# Editing a minibinder against DprA

The target is the DNA-processing protein DprA from Pseudomonadota, possibly a single domain of it.

Target sequence: MIDKDELAAWLRLLETPDLGPQEARRLLAAFGSPQAVWEAGPAAWRALAPPEGAGALAAEPQGWAEHVEAAWQWLGAAPRRAIVTLGDAHYPQRLLDIPAPPLLLYTLGRRDLLTAPSLAVVGSRNPTPQG

Starting binder: SNYERITLDGDVYYVFNEKDGMQVIFDPEELLFYLYDIEKDIDYQIGSIEEEEELNERAKEIMRQYGFPVVDN

This is the structural model for those sequences.
């Protein structure tokens, strides 16, 4: 299970402006983890990302702490929620073939909410289509 | 229409495309897009909209991003 500090490191990478998925993936391949990317520092970043993305890595993304908290609370709110990162054994192999695989996926088990004893906690049983 | 509406156990979803055992689906109540793995019965959350008017353009963006053919009708 991902811990909160690891989640924070992943989300910081994802939310860095002007850093595309290919650049982020290159950084991960070079350093092995998002924490290692953040520890590597500006000279290493400039070697592997274009100037705009490398510059953006030096600052925390706006709203980052709030987004970490929201994702963390989301993960704990239901039993079959998971966060799957690039390189995780559970990462769907079919997505590795697309041009820019997402670094991180939020996953849900389809029927977990329907089988929970707290059905009254689920907001809607029958989503209404428009029209 | 760029999607097929389906009902599963009273829940409505919009299916925009399917390729290689994966579907691009949208939950209109939550305004969230999922990539559904049919074999594993798992949803991967892949996007969202804030307003219903964004639906078709956002779906095209998501399908392009995830390697699905985009049908322009």
């Amino acid at each position: 299970m991902i811990d909160k500090d690891e989640l924070a490191a992943w989300l910081r990478l994802l939310e860095t402006p002007d850093l595309g998925p290919q650049e982020a993936r290159r950084l991960l391949a070079a350093f092995g983890s998002p924490q290692a990317v953040w520890e590597a520092g500006p000279a290493a970043w400039r070697a592997l990302a274009p100037p705009e993305g490398a510059g953006a890595l030096a600052a925390e993304p706006q709203g980052w702490a709030e987004h970490v908290e929201a994702a963390w609370q989301w993960l704990g709110a239901a039993p079959r929620r998971a966060i799957v990162t690039l390189g995780d054994a559970h990462y769907p192999q079919r997505l590795l073939d697309i041009p820019a695989p997402p670094l991180l996926l939020y996953t849900l088990g389809r029927r977990d909410l329907l089988t929970a004893p707290s059905l009254a906690v689920v907001g809607s049983r029958n989503p209404t289509p428009q029209g | 229409s760029n999607y097929e509406r389906i009902t599963l156990d009273g829940d409505v979803y919009y299916v925009f495309n399917e390729k290689d055992g994966m579907q691009v689906i949208f939950d209109p109540e939550e305004l969230l897009f999922y990539l559904y793995d049919i074999e594993k019965d798992i949803d991967y959350q892949i996007g969202s909209i804030e307003e219903e008017e964004e639906l078709n353009e956002r779906a095209k963006e998501i399908m392009r991003q995830y390697g699905f053919p985009v049908v322009d009708n």

All structures, and all verdicts on whether an edit strengthens, weakens or maintains binding, are computed rather than measured.

## 1. Y66E

Y66E, in the binder's helix, is expected to reduce affinity. Tyr66 rests against the target's Ile98 and Pro102, whereas the glutamate mutant cannot be placed reliably. A charged side chain probably suits this nonpolar patch poorly.

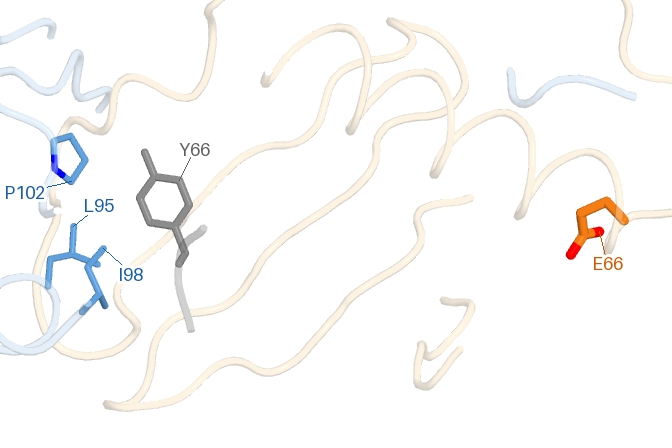
Y66E overlaid on the earlier pose, with the old side chain gray, the new one orange and target residues Leu95, Ile98 and Pro102 blue. Only one of the repeated predictions is pictured each time, with dashes for its possible hydrogen bonds; the text goes by what most predictions agree on, which may be fewer bonds.

## 2. D43L

With D43L in binder strand 5, predicted binding is stronger, and this mutant becomes the incumbent. Leucine gives up aspartate's salt bridge to target Arg110, but keeps the backbone hydrogen bond to Leu108 and lies against both residues. The pose shifts: binder Leu8 and Asp9 engage Arg110 as Tyr36 leaves it. Added nonpolar contact plausibly helps, while Asp9 supplies a replacement salt bridge.

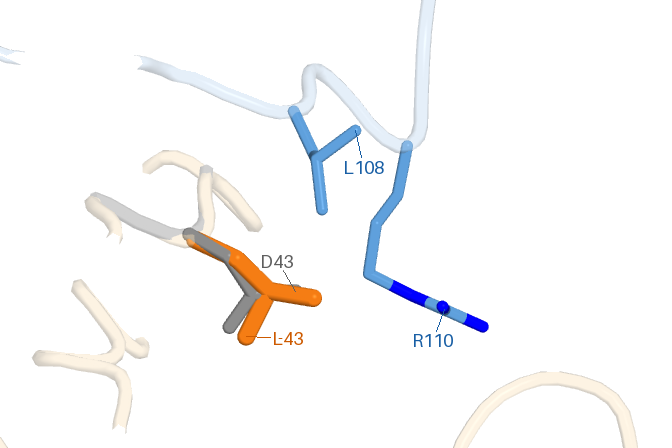
D43L beside target Leu108 and Arg110, with the old binder overlaid on the new pose.

## 3. D37I

The modelled interface deteriorates sharply with D37I, in strand 4. The incumbent's Asp37 forms a salt bridge with target Arg94. Isoleucine cannot pair with that charge, which may explain why no dependable binding mode emerges.

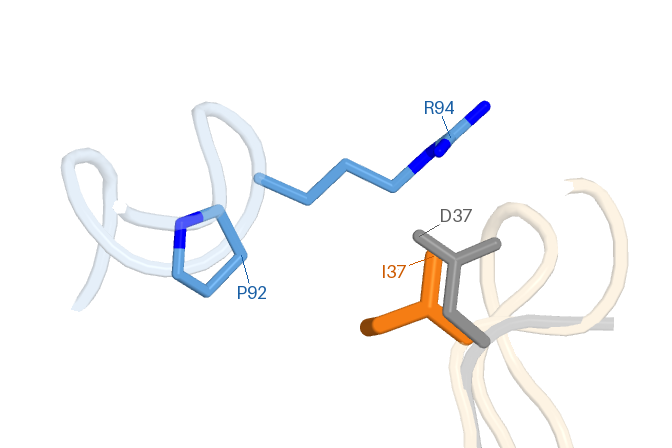
D37I on the earlier pose, near target Pro92 and Arg94.

## 4. L43P

L43P makes predicted binding far weaker. Binder Leu43 shares a backbone hydrogen bond with target Leu108, while the mutant's placement is uncertain. Proline lacks an amide hydrogen and restricts the backbone, so it likely disrupts the pairing of the strands.

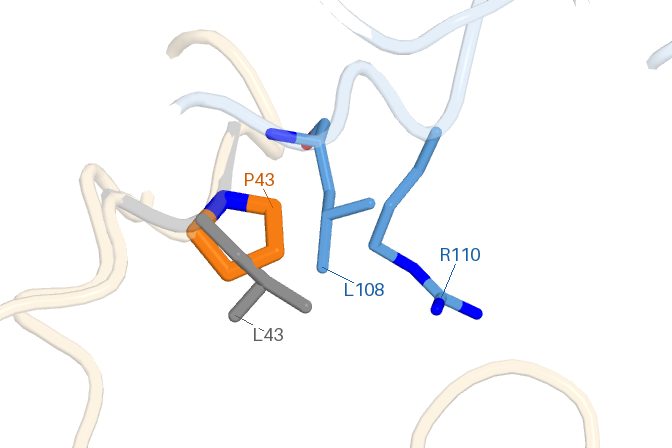
L43P on the earlier pose, with target Leu108 and Arg110.

## 5. Y66F and G67Q

Together, Y66F in the helix and G67Q in the following loop are expected to enhance affinity, and both are carried forward. Phe66 keeps tyrosine's contacts with target Leu95, Ile98 and Pro102 and adds a backbone hydrogen bond to Arg94. Gln67 reaches target Ile98 and Pro99, where glycine had no lasting contact.

In the shifted pose, binder Tyr13, Tyr34 and Leu43 meet target Leu113, while some contacts with Arg110 lapse. Fuller coverage of nonpolar surface may be the benefit, but neither edit can be credited alone.

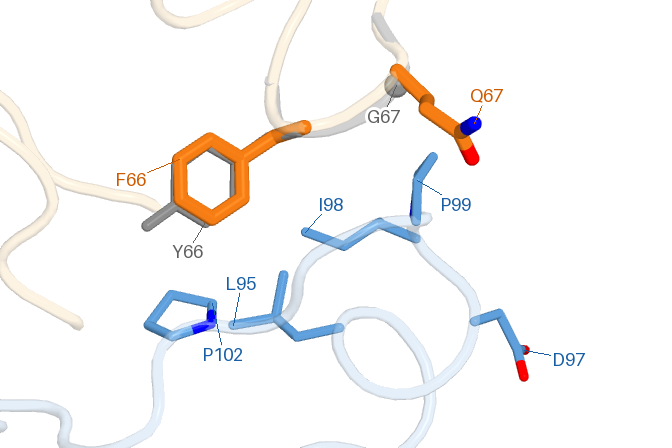
Y66F and G67Q near target Leu95, Ile98, Pro99 and Pro102, with the old binder overlaid on the new pose.

## 6. L43G

The modelled interaction gets much weaker with L43G. Glycine retains the backbone hydrogen bond to target Leu108 but has no side chain to cover Leu108 and Leu113. The binder moves, separating its Tyr13 from Leu113 and breaking its Asp41 salt bridge to target Arg110. Backbone pairing alone appears insufficient here.

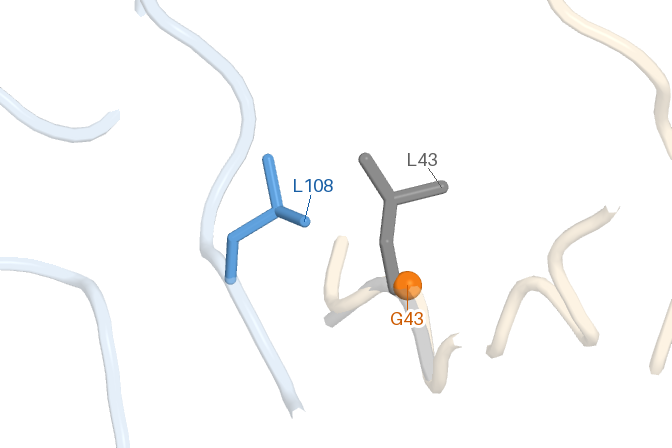
L43G beside target Leu108, with the old binder overlaid on the new pose.

## 7. Y34M

Y34M, in strand 4, weakens predicted binding. Tyrosine spans target Leu108 and Leu113, whereas methionine reaches only Leu113. Binder Leu43 gains contact with target Arg110, apparently too little to make up for losing the ring against Leu108.

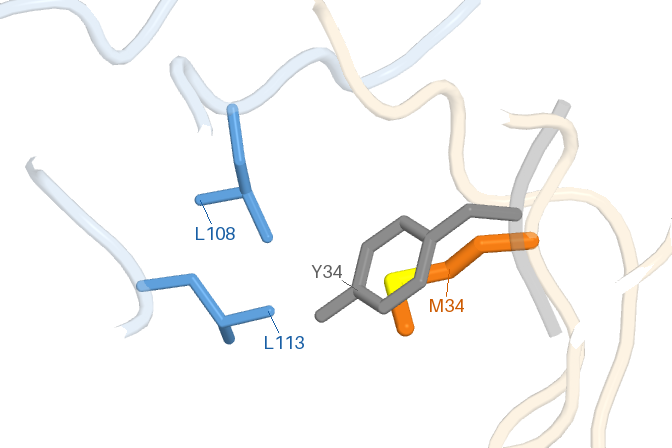
Y34M with target Leu108 and Leu113.

## 8. Q67R

Predicted binding is essentially unchanged by Q67R, so the incumbent keeps Gln67. Both side chains lie against target Ile98 and Pro99, and the added charge brings no evident benefit.

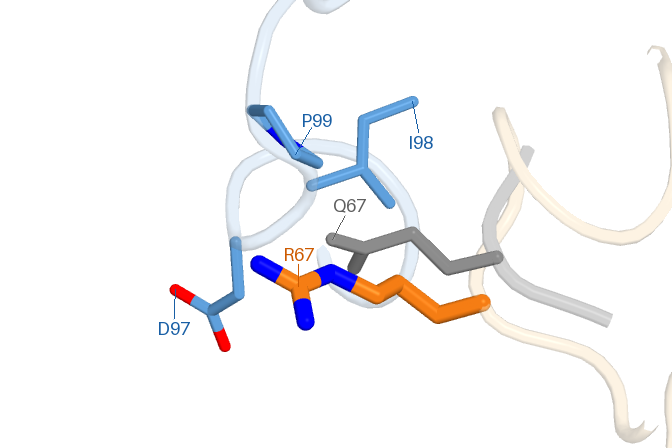
Q67R near target Asp97, Ile98 and Pro99.

## 9. D20S and L43M

Combining the loop edit D20S with L43M is expected to reduce affinity. Ser20 makes a backbone hydrogen bond to target Arg94 in place of aspartate's salt bridge. Met43 keeps its hold on target Leu108, but both it and binder Tyr34 lose Leu113 as the pose shifts. Either edit could be responsible.

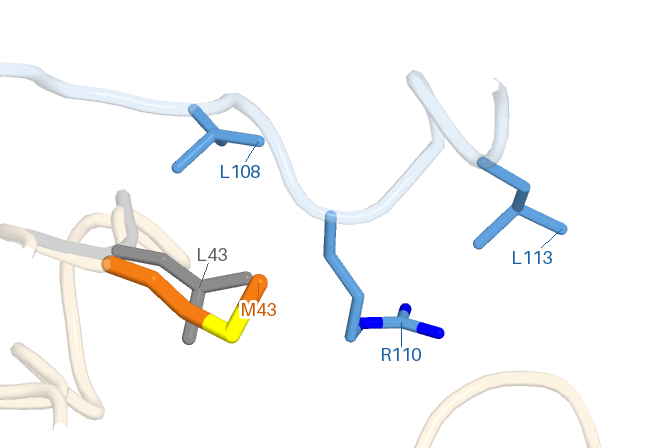
L43M among target Leu108, Arg110 and Leu113.

## 10. D41E and E50I

D41E in strand 5, paired with E50I in a loop, makes the modelled interaction far weaker. The incumbent's Asp41 forms a salt bridge with target Arg110, while its Glu50 has no consistent partner. The mutant has no reliable placement. Glutamate preserves the charge at position 41, so its extra length or the change at position 50 may be the cause.

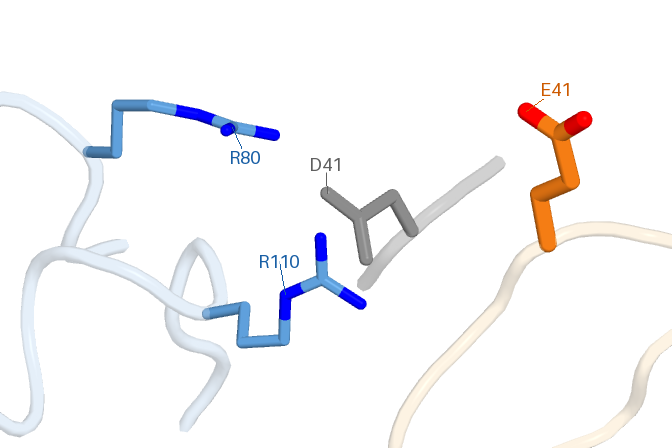
D41E on the earlier pose, with target Arg80 and Arg110.

## 11. K19Q

The modelled interface improves with K19Q, in strand 2, and the edit joins the incumbent. Lys19 holds a positive charge near target Arg94, and glutamine replaces that likely repulsion with a hydrogen bond. Binder Met22 also gains target Pro92, and binder Asp41 and Gln67 add backbone hydrogen bonds to Arg110 and Arg94, respectively. Binder Tyr34 loses touch with target Leu113.

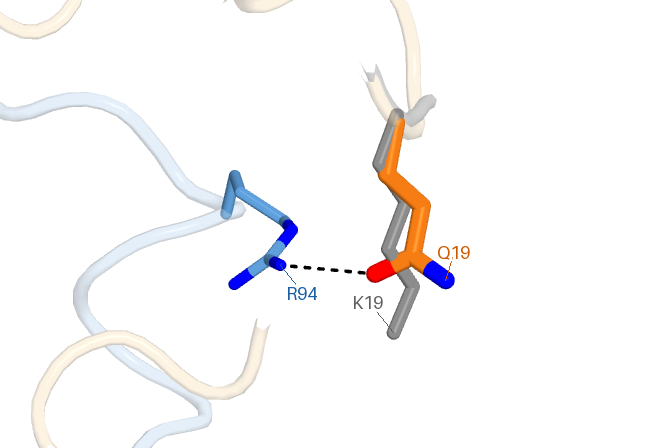
K19Q beside target Arg94.

## 12. Y34R and Q67N

Predicted binding is weaker when Y34R and Q67N are made together. Arg34 only grazes target Leu108, which tyrosine covers. The shorter Asn67 keeps target Ile98 but loses Pro99 and the backbone hydrogen bond to Arg94. A shift also takes binder Met22 off target Pro92. Both edited sites lose contact, so their effects cannot be separated.

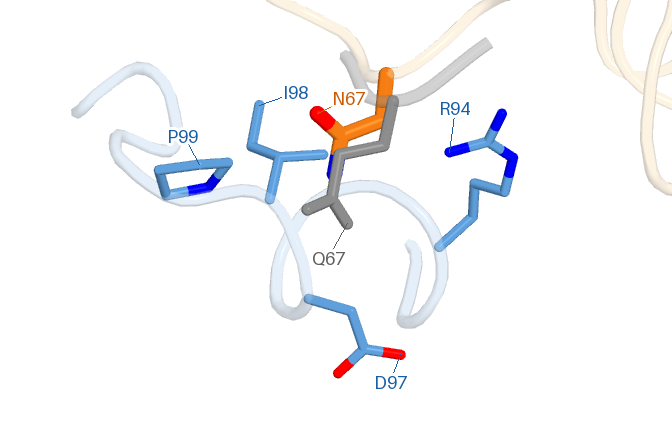
Q67N with target Arg94, Asp97, Ile98 and Pro99.

## 13. Y34E

Y34E is expected to lower affinity. Glutamate abandons tyrosine's contact with target Leu108 and finds no stable substitute, while binder Met22 slips off target Pro92. Methionine, arginine and glutamate all cover Leu108 poorly from this position, suggesting that the aromatic ring fits it better.

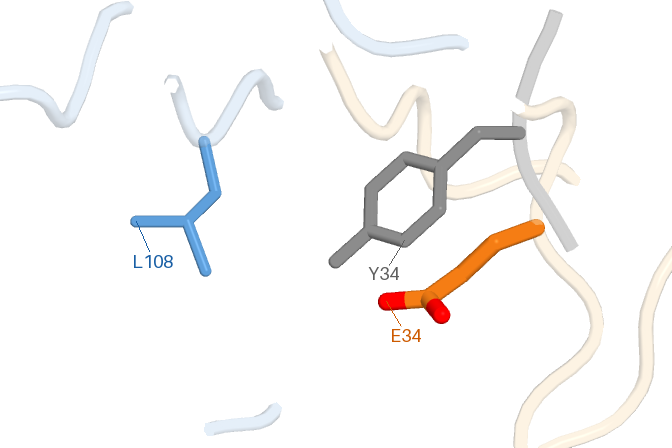
Y34E beside target Leu108.

## 14. I46D

With I46D in strand 5, the modelled interface deteriorates severely. Ile46 has no persistent target contact, so the contacts do not explain why the mutant lacks a well-defined pose. One possibility is that aspartate destabilizes the binder's strand or core.

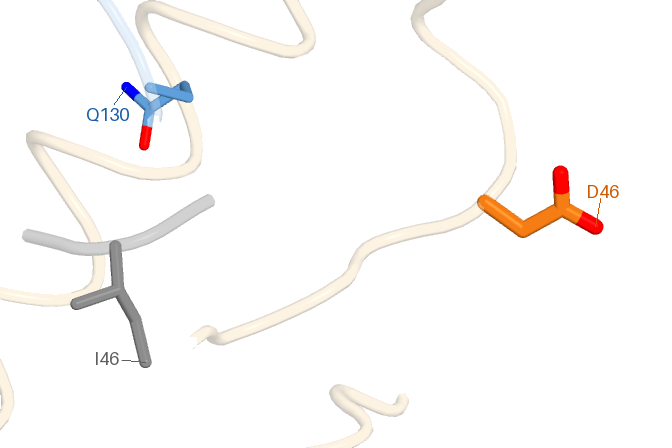
I46D on the earlier pose, with target Gln130.

## 15. L35Q

A large loss of affinity is predicted for L35Q, in strand 4. Leu35 sits against target Leu95, and with glutamine the binder cannot be positioned confidently. A polar amide is probably a poor replacement in this hydrophobic contact.

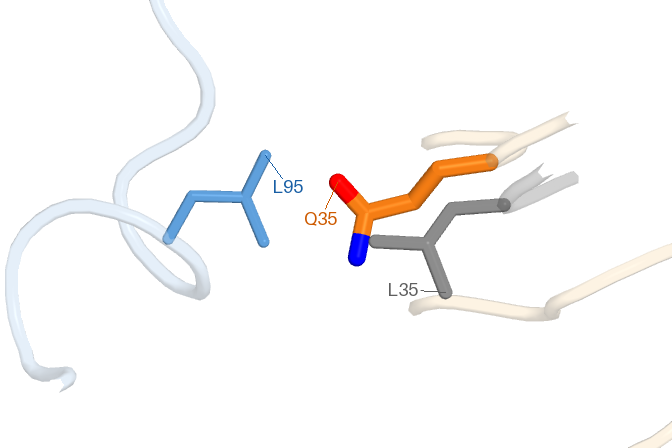
L35Q on the earlier pose, beside target Leu95.

## 16. Q67K

The modelled interaction gets weaker with Q67K. Lysine preserves glutamine's contacts with target Arg94, Ile98 and Pro99, but the pose moves and binder Met22 loses target Pro92. Arginine was tolerated in an earlier incumbent, so neither positive charge alone nor the local contacts clearly explain the decline.

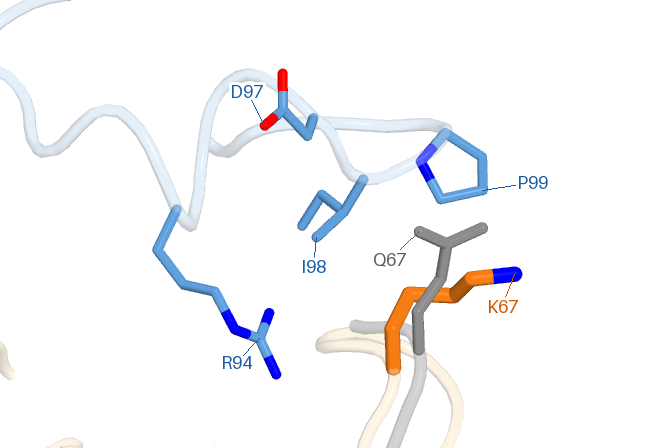
Q67K near target Arg94, Asp97, Ile98 and Pro99.

## 17. E50M and F68M

The loop edits E50M and F68M are together expected to reduce affinity greatly. In the incumbent, Glu50 now touches target Arg125 and Phe68 leans on target Arg94. The mutant yields no trustworthy pose. Losing either the acid or the aromatic ring beside an arginine could matter.

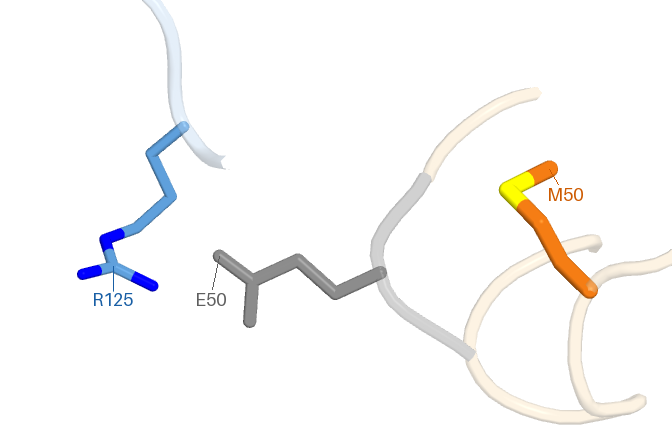
E50M on the earlier pose, near target Arg125.

## What the predictions favor

The best design carries D43L, Y66F, G67Q and K19Q. Its interface is modelled with confidence, and its predicted binding is far stronger than the starting binder's.

Final binder: SNYERITLDGDVYYVFNEQDGMQVIFDPEELLFYLYDIEKDILYQIGSIEEEEELNERAKEIMRQFQFPVVDN

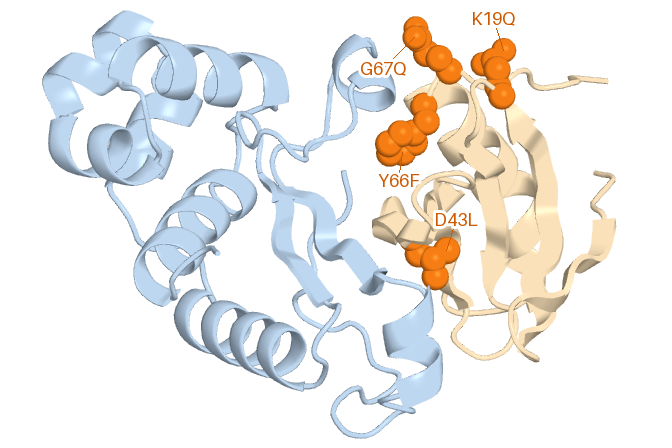
The final complex, with the target pale blue, the binder pale orange and side chains that differ from the start as orange spheres.

The predictions favor a binder strand that pairs with the target's backbone, through binder positions 41, 43 and 45 opposite Arg110, Leu108 and Tyr106. Nonpolar side chains reinforce this pairing: leucine at 43 and tyrosine at 34 cover the target's Leu108 and Leu113 surface, while the unedited binder Tyr44 meets Pro92, Leu105 and Thr107.

The target's patch of Leu95, Ile98, Pro99 and Pro102 is best served by binder Leu35 and the combination of Phe66 and Gln67, with arginine tolerated at 67. Target Arg94 and Arg110 favor acidic or neutral neighbours: binder Gln19, Asp20 and Phe68 around the former, and Asp9 and Asp41 around the latter. Binder Asp37 and Ile46 also appear worth keeping, although neither makes steady contact in the final model.

The models argue against proline or glycine at binder position 43, a positive charge at 19, and charged or strongly polar replacements at 34, 35, 46 and 66.